# Recognizing a helical surface of a Bacteroidales ferritin

The site on this Bacteroidales ferritin posed a problem of mixed chemistry. Its helices displayed aromatic and aliphatic side chains among acids, bases and amides, so a partner had to shield oily surfaces from water while accommodating their polar neighbors. The partner here was a helical minibinder of 64 residues.

Target sequence: MDKRIEYAVNELINAELWSANLYLSLQVYFEEQQLAELASWVNLQSQDNMSRICRMIESIYRSKGSVLIREMKRDAWDWNNTLHALNELIKHEKYMAEQIEILLVLTENVDVAFHAFVREIYLQKRFTSRIFIELLHIFTQEKRWRLPLNIDLNNRENES

Starting binder: SPVLFIVLKFGAEVRRDHAAGLTPRQIDEYKVSLRQIKRAAIKANGPDAPDIIAEADDLLELLS

Modelled complex:
Amino acid sequence: MDKRIEYAVNELINAELWSANLYLSLQVYFEEQQLAELASWVNLQSQDNMSRICRMIESIYRSKGSVLIREMKRDAWDWNNTLHALNELIKHEKYMAEQIEILLVLTENVDVAFHAFVREIYLQKRFTSRIFIELLHIFTQEKRWRLPLNIDLNNRENES
Amino acid sequence: SPVLFIVLKFGAEVRRDHAAGLTPRQIDEYKVSLRQIKRAAIKANGPDAPDIIAEADDLLELLS
């Protein structure tokens, strides 16, 4: 494995670990707010993170590389309300997509199977971000009752 | 539920684009999204989960 790719994979492994903990914190929050579907969605994201971490570790081992698991920063996640939590979640998904895109570019034309794996993760993050944006719009409309729905539909179509 | 609403709107998009013609790449991207929706609905097991799963399965069959 190219040393630049190995470094980027190790960076992504550690970002995915931190992200999994963020999703568990959000899951607890959404369960407390009786938002079971949101809680299940972020729990699934955390499970997917752990599955991807295992595959990336295996990839490094197969190439005789070294895995580095670093100390995780302890953040006191305090979710003010559901809109705040959704905004932070959207920001997080965009950040993770950016980190995955670095690896996507580095693996292009180097390892077809590993590039396909990274591409699937990238697509999942893009779609998840879209879902959370649409949820944010719905929750905003519920607070403001009189906001016309057609405005939201036009905005969502233009974001694809 | 808000999730069911979003899924039905996404399904309408998939059906519209399928009728207009999809590339293999677009089909693959839609399939990734639909599998993700289905997995989330199964895990949530909420009142709308059967409707969400049925829509996702119908769309996956359409794209197969």

All structures and binding effects described here were computed, and experiments would be needed to confirm them.

## 1. R25W+R39H

Following R25W+R39H, predicted affinity decreased sharply relative to the starting design. On the binder's second helix, Arg25 had sat near the like charge of target Arg119, while Arg39 had formed a salt bridge with target Asp48. Histidine, shorter and mostly neutral, probably could not sustain that bridge. However, the candidate had no reliable modelled placement, and the bulky tryptophan may also have contributed.

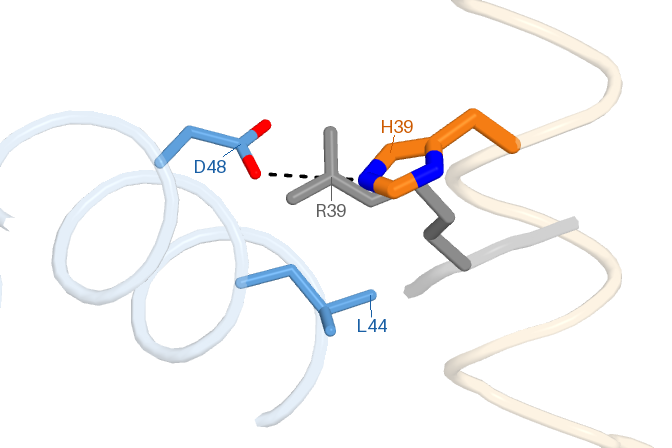
R39H beside target Leu44 and Asp48, with the old side chain gray, the new one orange and target residues blue. These views use one predicted model apiece and draw its polar contacts as dashes; the text counts only contacts that most of the models share.

## 2. I6L+E13N

When I6L+E13N was tried, modelled binding dropped far below that of the starting design. In the binder's first helix, Leu6 still touched target Glu134, Leu135 and Ile138, but neutral Asn13 lost glutamate's salt bridge to target Arg130. Binder Glu29 paired with that arginine instead, while other contacts disappeared, including the hydrogen bond from binder Gln36 to target Thr128. The new pairing apparently did not compensate.

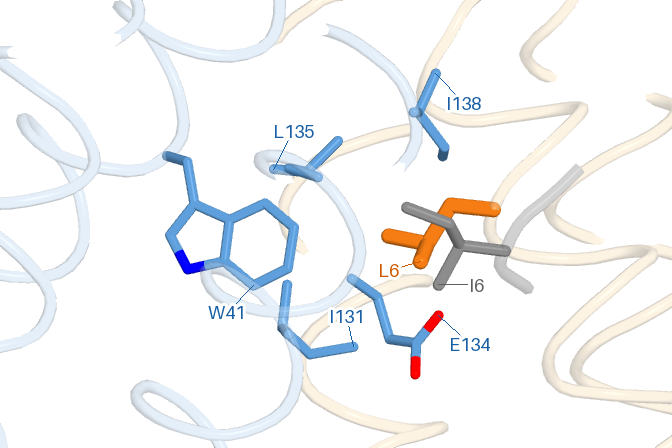
I6L among target Glu134, Leu135 and Ile138.

## 3. S1Y+V3N

S1Y+V3N yielded a binder predicted to grip the target far less firmly than the starting design. At the binder's amino terminus, Ser1 had grazed target Glu37, and Val3 had rested against it. No dependable arrangement emerged for the candidate. Exchanging a nonpolar side chain for an amide plausibly hurt, though that could not be separated from adding tyrosine.

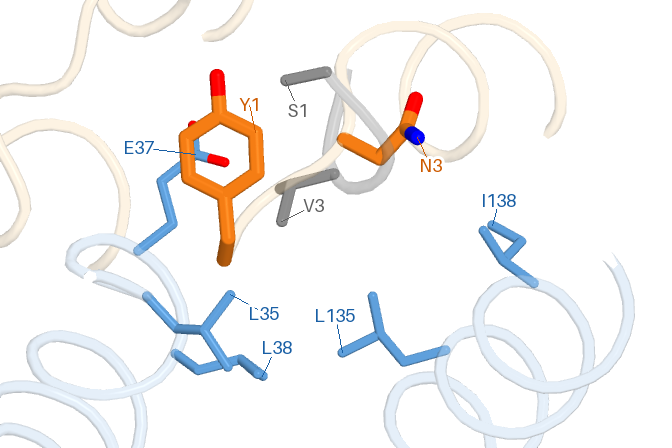
S1Y+V3N, superimposed on the earlier pose, near target Glu37, Leu38 and Leu135.

## 4. F10M+V32I

With F10M+V32I, the binder was expected to bind much less strongly than the starting design. Its Phe10 had lain against target Phe127 and Arg130, whereas methionine kept only Phe127. Binder Ile32 extended valine's contact with target Leu123 to Glu120 and Gln124, but the hydrogen bond to target Thr128 was lost. Losing a flat aromatic face, crowding at position 32, or both could explain the decline.

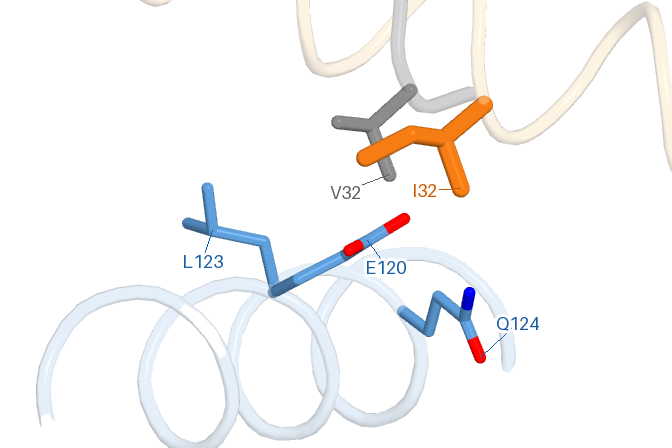
V32I beside target Glu120, Leu123 and Gln124.

## 5. S1G+A40Y

Here S1G+A40Y was examined, and predicted binding was enhanced. Binder Ala40 had touched only target Trp41. Tyrosine also reached target Leu44, Gln45 and Asp48, forming a hydrogen bond to the last. Since binder Gly1 made no lasting contact, the ring's broader coverage seemed the likelier source of the gain. Both replacements were carried forward.

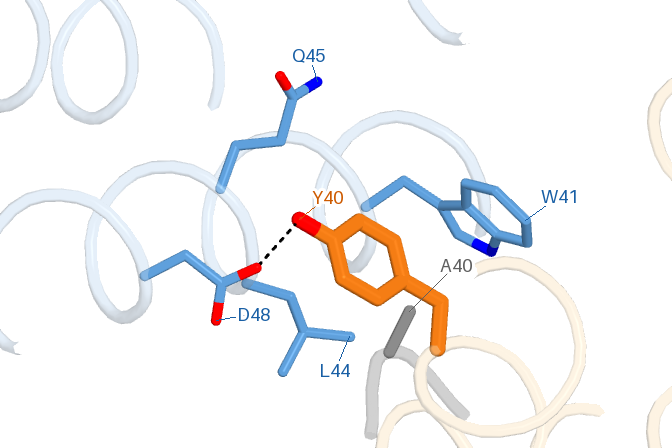
A40Y among target Trp41, Leu44, Gln45 and Asp48.

## 6. I6M+D28N

The binder bearing I6M+D28N underperformed the best design so far in predicted binding. Its Met6 kept target Leu135 and reached Ile131, but gave up isoleucine's contacts with Glu134 and Ile138. Neutralizing binder Asp28 removed a salt bridge to target Arg119, leaving an amide that only brushed target Leu123. Either loss could have mattered.

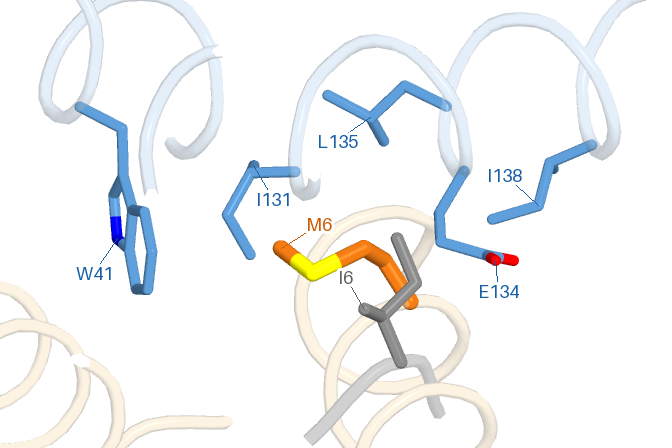
I6M near target Ile131, Glu134, Leu135 and Ile138.

## 7. I6N+F10G

Computed affinity following I6N+F10G fell far below that of the best design so far, and the binder could not be placed with confidence. Its Ile6 and Phe10 had covered a strip of target helix from Phe127 to Ile138. An amide and a residue without a side chain presumably left little to bury against that largely nonpolar surface.

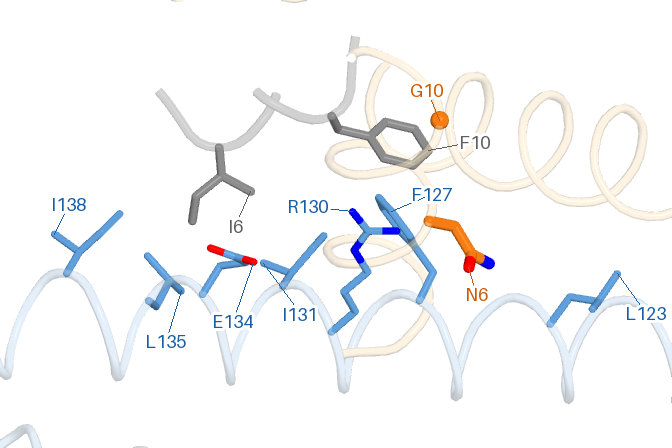
I6N+F10G, superimposed on the earlier pose, near target Phe127, Arg130, Leu135 and Ile138.

## 8. F10G+A41S

F10G+A41S was tried next, and modelled binding dropped steeply against the best design so far, with no trustworthy bound structure. Binder Ala41 had made no stable target contact, so suspicion fell mainly on removing the ring that met target Phe127 and Arg130. Glycine could also have loosened the helix, and an effect of serine on the fold was not excluded.

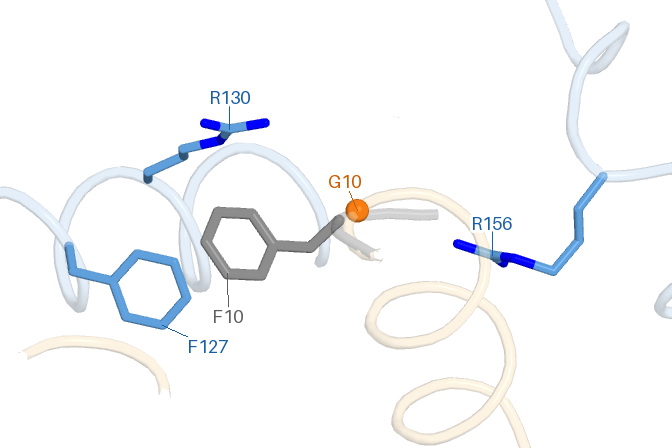
F10G, superimposed on the earlier pose, beside target Phe127 and Arg130.

## 9. P2V+I6E

P2V+I6E gave a binder expected to hold the target far less firmly than the best design so far. Binder Pro2 and Ile6 had both touched target Leu135, but the candidate's own contacts were too uncertain to assign. Glutamate at position 6 would have brought charge onto a nonpolar patch beside acidic target Glu134, a plausible penalty alongside any cost of losing proline.

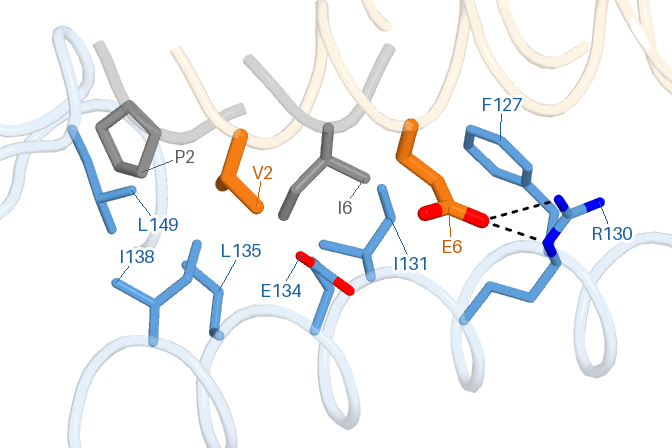
P2V+I6E near target Glu134, Leu135 and Ile138.

## 10. G1E+V32L

Once given G1E+V32L, the binder was predicted to bind less strongly than the best design so far. Its Gly1 had been free of steady contact, whereas Glu1 met the like charge of target Glu37. Binder Leu32 kept target Leu123 and added Glu120, while binder Asp28 lost its bridge to target Arg119. Repulsion and the lost bridge may have outweighed the extra packing.

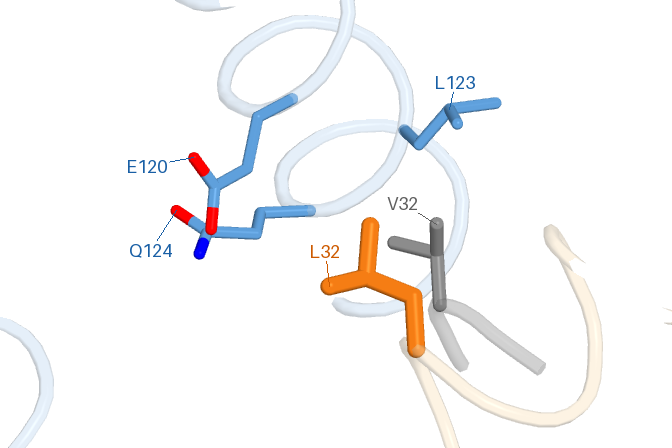
V32L beside target Glu120, Leu123 and Gln124.

## 11. E29R+I37A

E29R+I37A was examined, and computed binding was essentially unaffected. Binder Arg29 lay against target Leu123 as glutamate had, suggesting that the hydrocarbon stem mattered more than the charge. Binder Ala37, though smaller than isoleucine, still touched target Phe127. Neither replacement was retained.

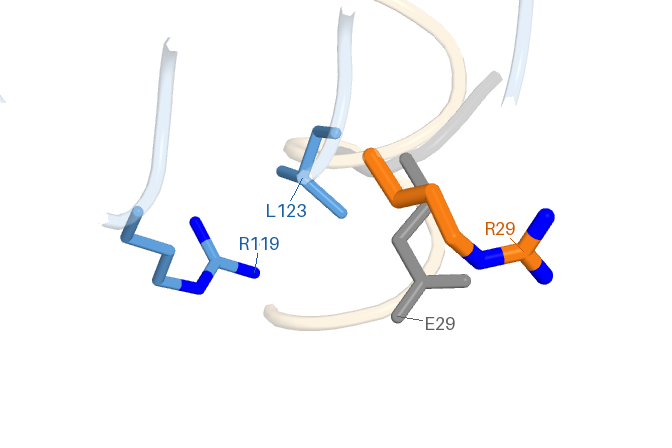
E29R near target Arg119 and Leu123.

## 12. F5K+Y40Q

The candidate bearing F5K+Y40Q fell short of the best design so far in modelled binding. Binder Phe5 had covered target Ile138, but lysine found no stable partner. Binder Gln40 formed hydrogen bonds to target Gln45 and Asp48 while surrendering tyrosine's packing, including that on target Trp41. Polar contacts seemed a poor exchange for the two rings.

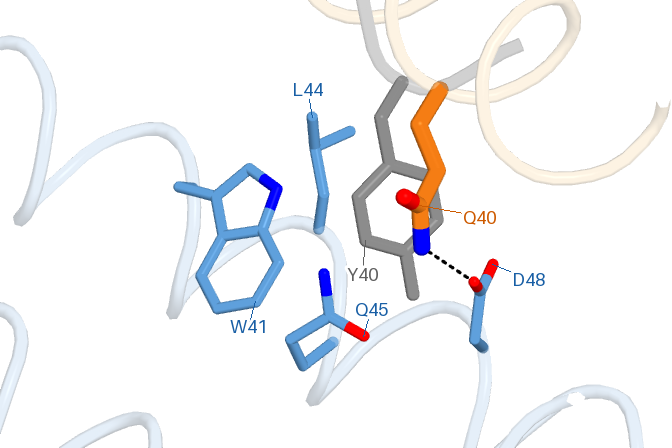
Y40Q among target Trp41, Leu44, Gln45 and Asp48.

## 13. V3I+R25D

Following V3I+R25D, predicted affinity increased over the best design so far. Binder Ile3 preserved valine's contacts with target Glu37 and Trp41 and extended to Leu135. R25D removed a positive charge near target Arg119, although the aspartate made only glancing contact. Fuller packing and reduced repulsion could both have helped, and both replacements were kept.

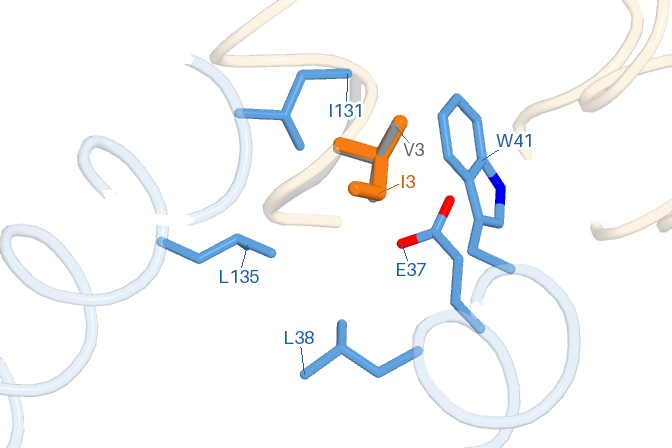
V3I among target Glu37, Trp41 and Leu135.

## 14. I3M+L34A

When I3M+L34A was tried on that new design, modelled binding rose. Binder Met3 retained isoleucine's partners, reached target Ile131 and made a backbone hydrogen bond to target Glu37. Binder position 34 had no steady target contact before or after, so methionine's flexible reach was the more direct explanation. The gain came even though binder Tyr40 lost its contacts with target Leu44 and Gln45 and its hydrogen bond to target Asp48. Both replacements were carried forward.

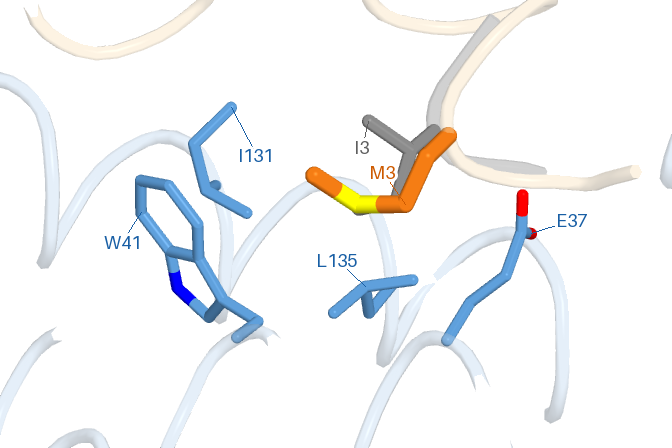
I3M among target Glu37, Trp41, Ile131 and Leu135.

## 15. D25E+S33G

D25E+S33G yielded a binder predicted to grip about as firmly as the best design so far. Binder Asp25 had by now formed a salt bridge with target Arg119, which the longer glutamate only skimmed. Gly33 likewise retained little of serine's contact with target Phe127. New packing of binder Asp28 on target Arg119 and binder Arg39 on target Leu44 may have compensated. The pair was not adopted.

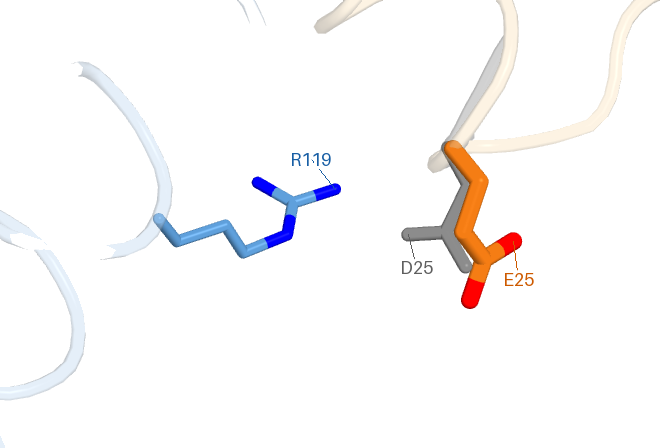
D25E beside target Arg119.

## 16. F5Y+Y40R

With F5Y+Y40R, the binder was expected to bind less strongly than the best design so far. Its Tyr5 kept phenylalanine's contact with target Ile138. Where binder Tyr40 had touched target Ser40 and Trp41, arginine met target Trp41, Leu44 and Gln45, adding a hydrogen bond to Gln45 and a salt bridge to target Asp48. Yet the binder shifted, and its Pro2, Phe10 and Gln36 lost contact with target Ile138, Arg130 and Phe127, respectively. Local gains apparently came at the expense of the overall fit.

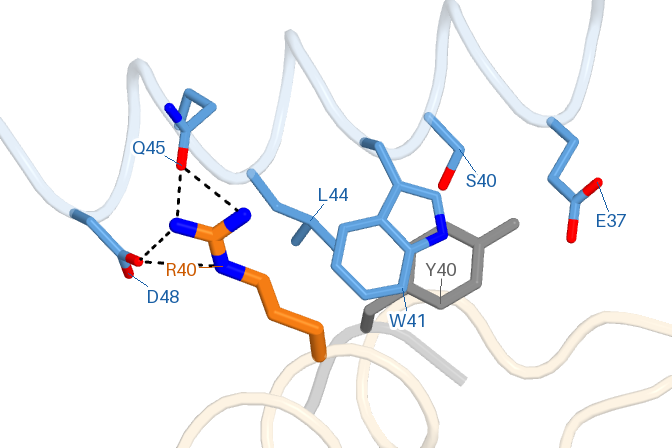
Y40R near target Ser40, Trp41, Gln45 and Asp48.

## What the target wanted from a binder

Candidate 14 was the best overall, with predicted binding far better than the start. It carried S1G+V3M+R25D+L34A+A40Y.

Final binder: GPMLFIVLKFGAEVRRDHAAGLTPDQIDEYKVSARQIKRYAIKANGPDAPDIIAEADDLLELLS

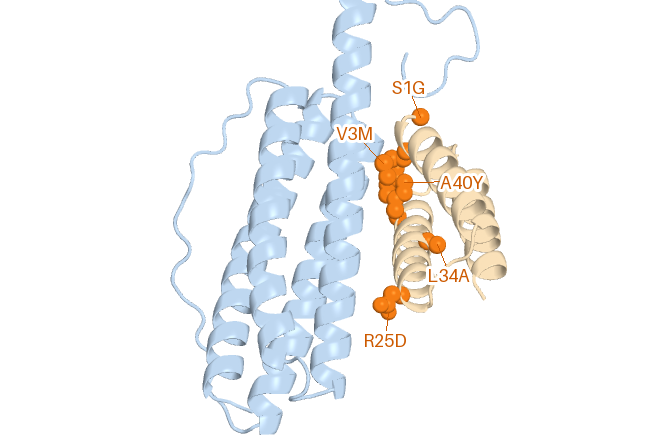
The final complex, with the target pale blue, the binder pale orange and side chains that differ from the start as orange spheres.

The predictions favored a nonpolar face on the binder's first helix: a long aliphatic side chain at position 3 reaching target Trp41, Ile131 and Leu135, isoleucine at 6 against Leu135 and Ile138, and phenylalanines at 5 and 10 against Ile138 and Phe127. On the second helix they favored tyrosine at 40 beside target Trp41 and compact valine at 32 on target Leu123. Around these sat complementary charges, with binder Glu13 facing target Arg130, binder Asp25 and Asp28 facing target Arg119, and binder Arg39 facing target Asp48. Binder positions 29, 33 and 37 tolerated the changes tried.

The predictions disfavored candidates with polar residues at binder positions 3 or 6, no ring at 10 or 40, extra bulk at 32, neutralized salt bridges, or an added acid beside target Glu37. Because replacements came in pairs, these preferences for individual positions remained inferences.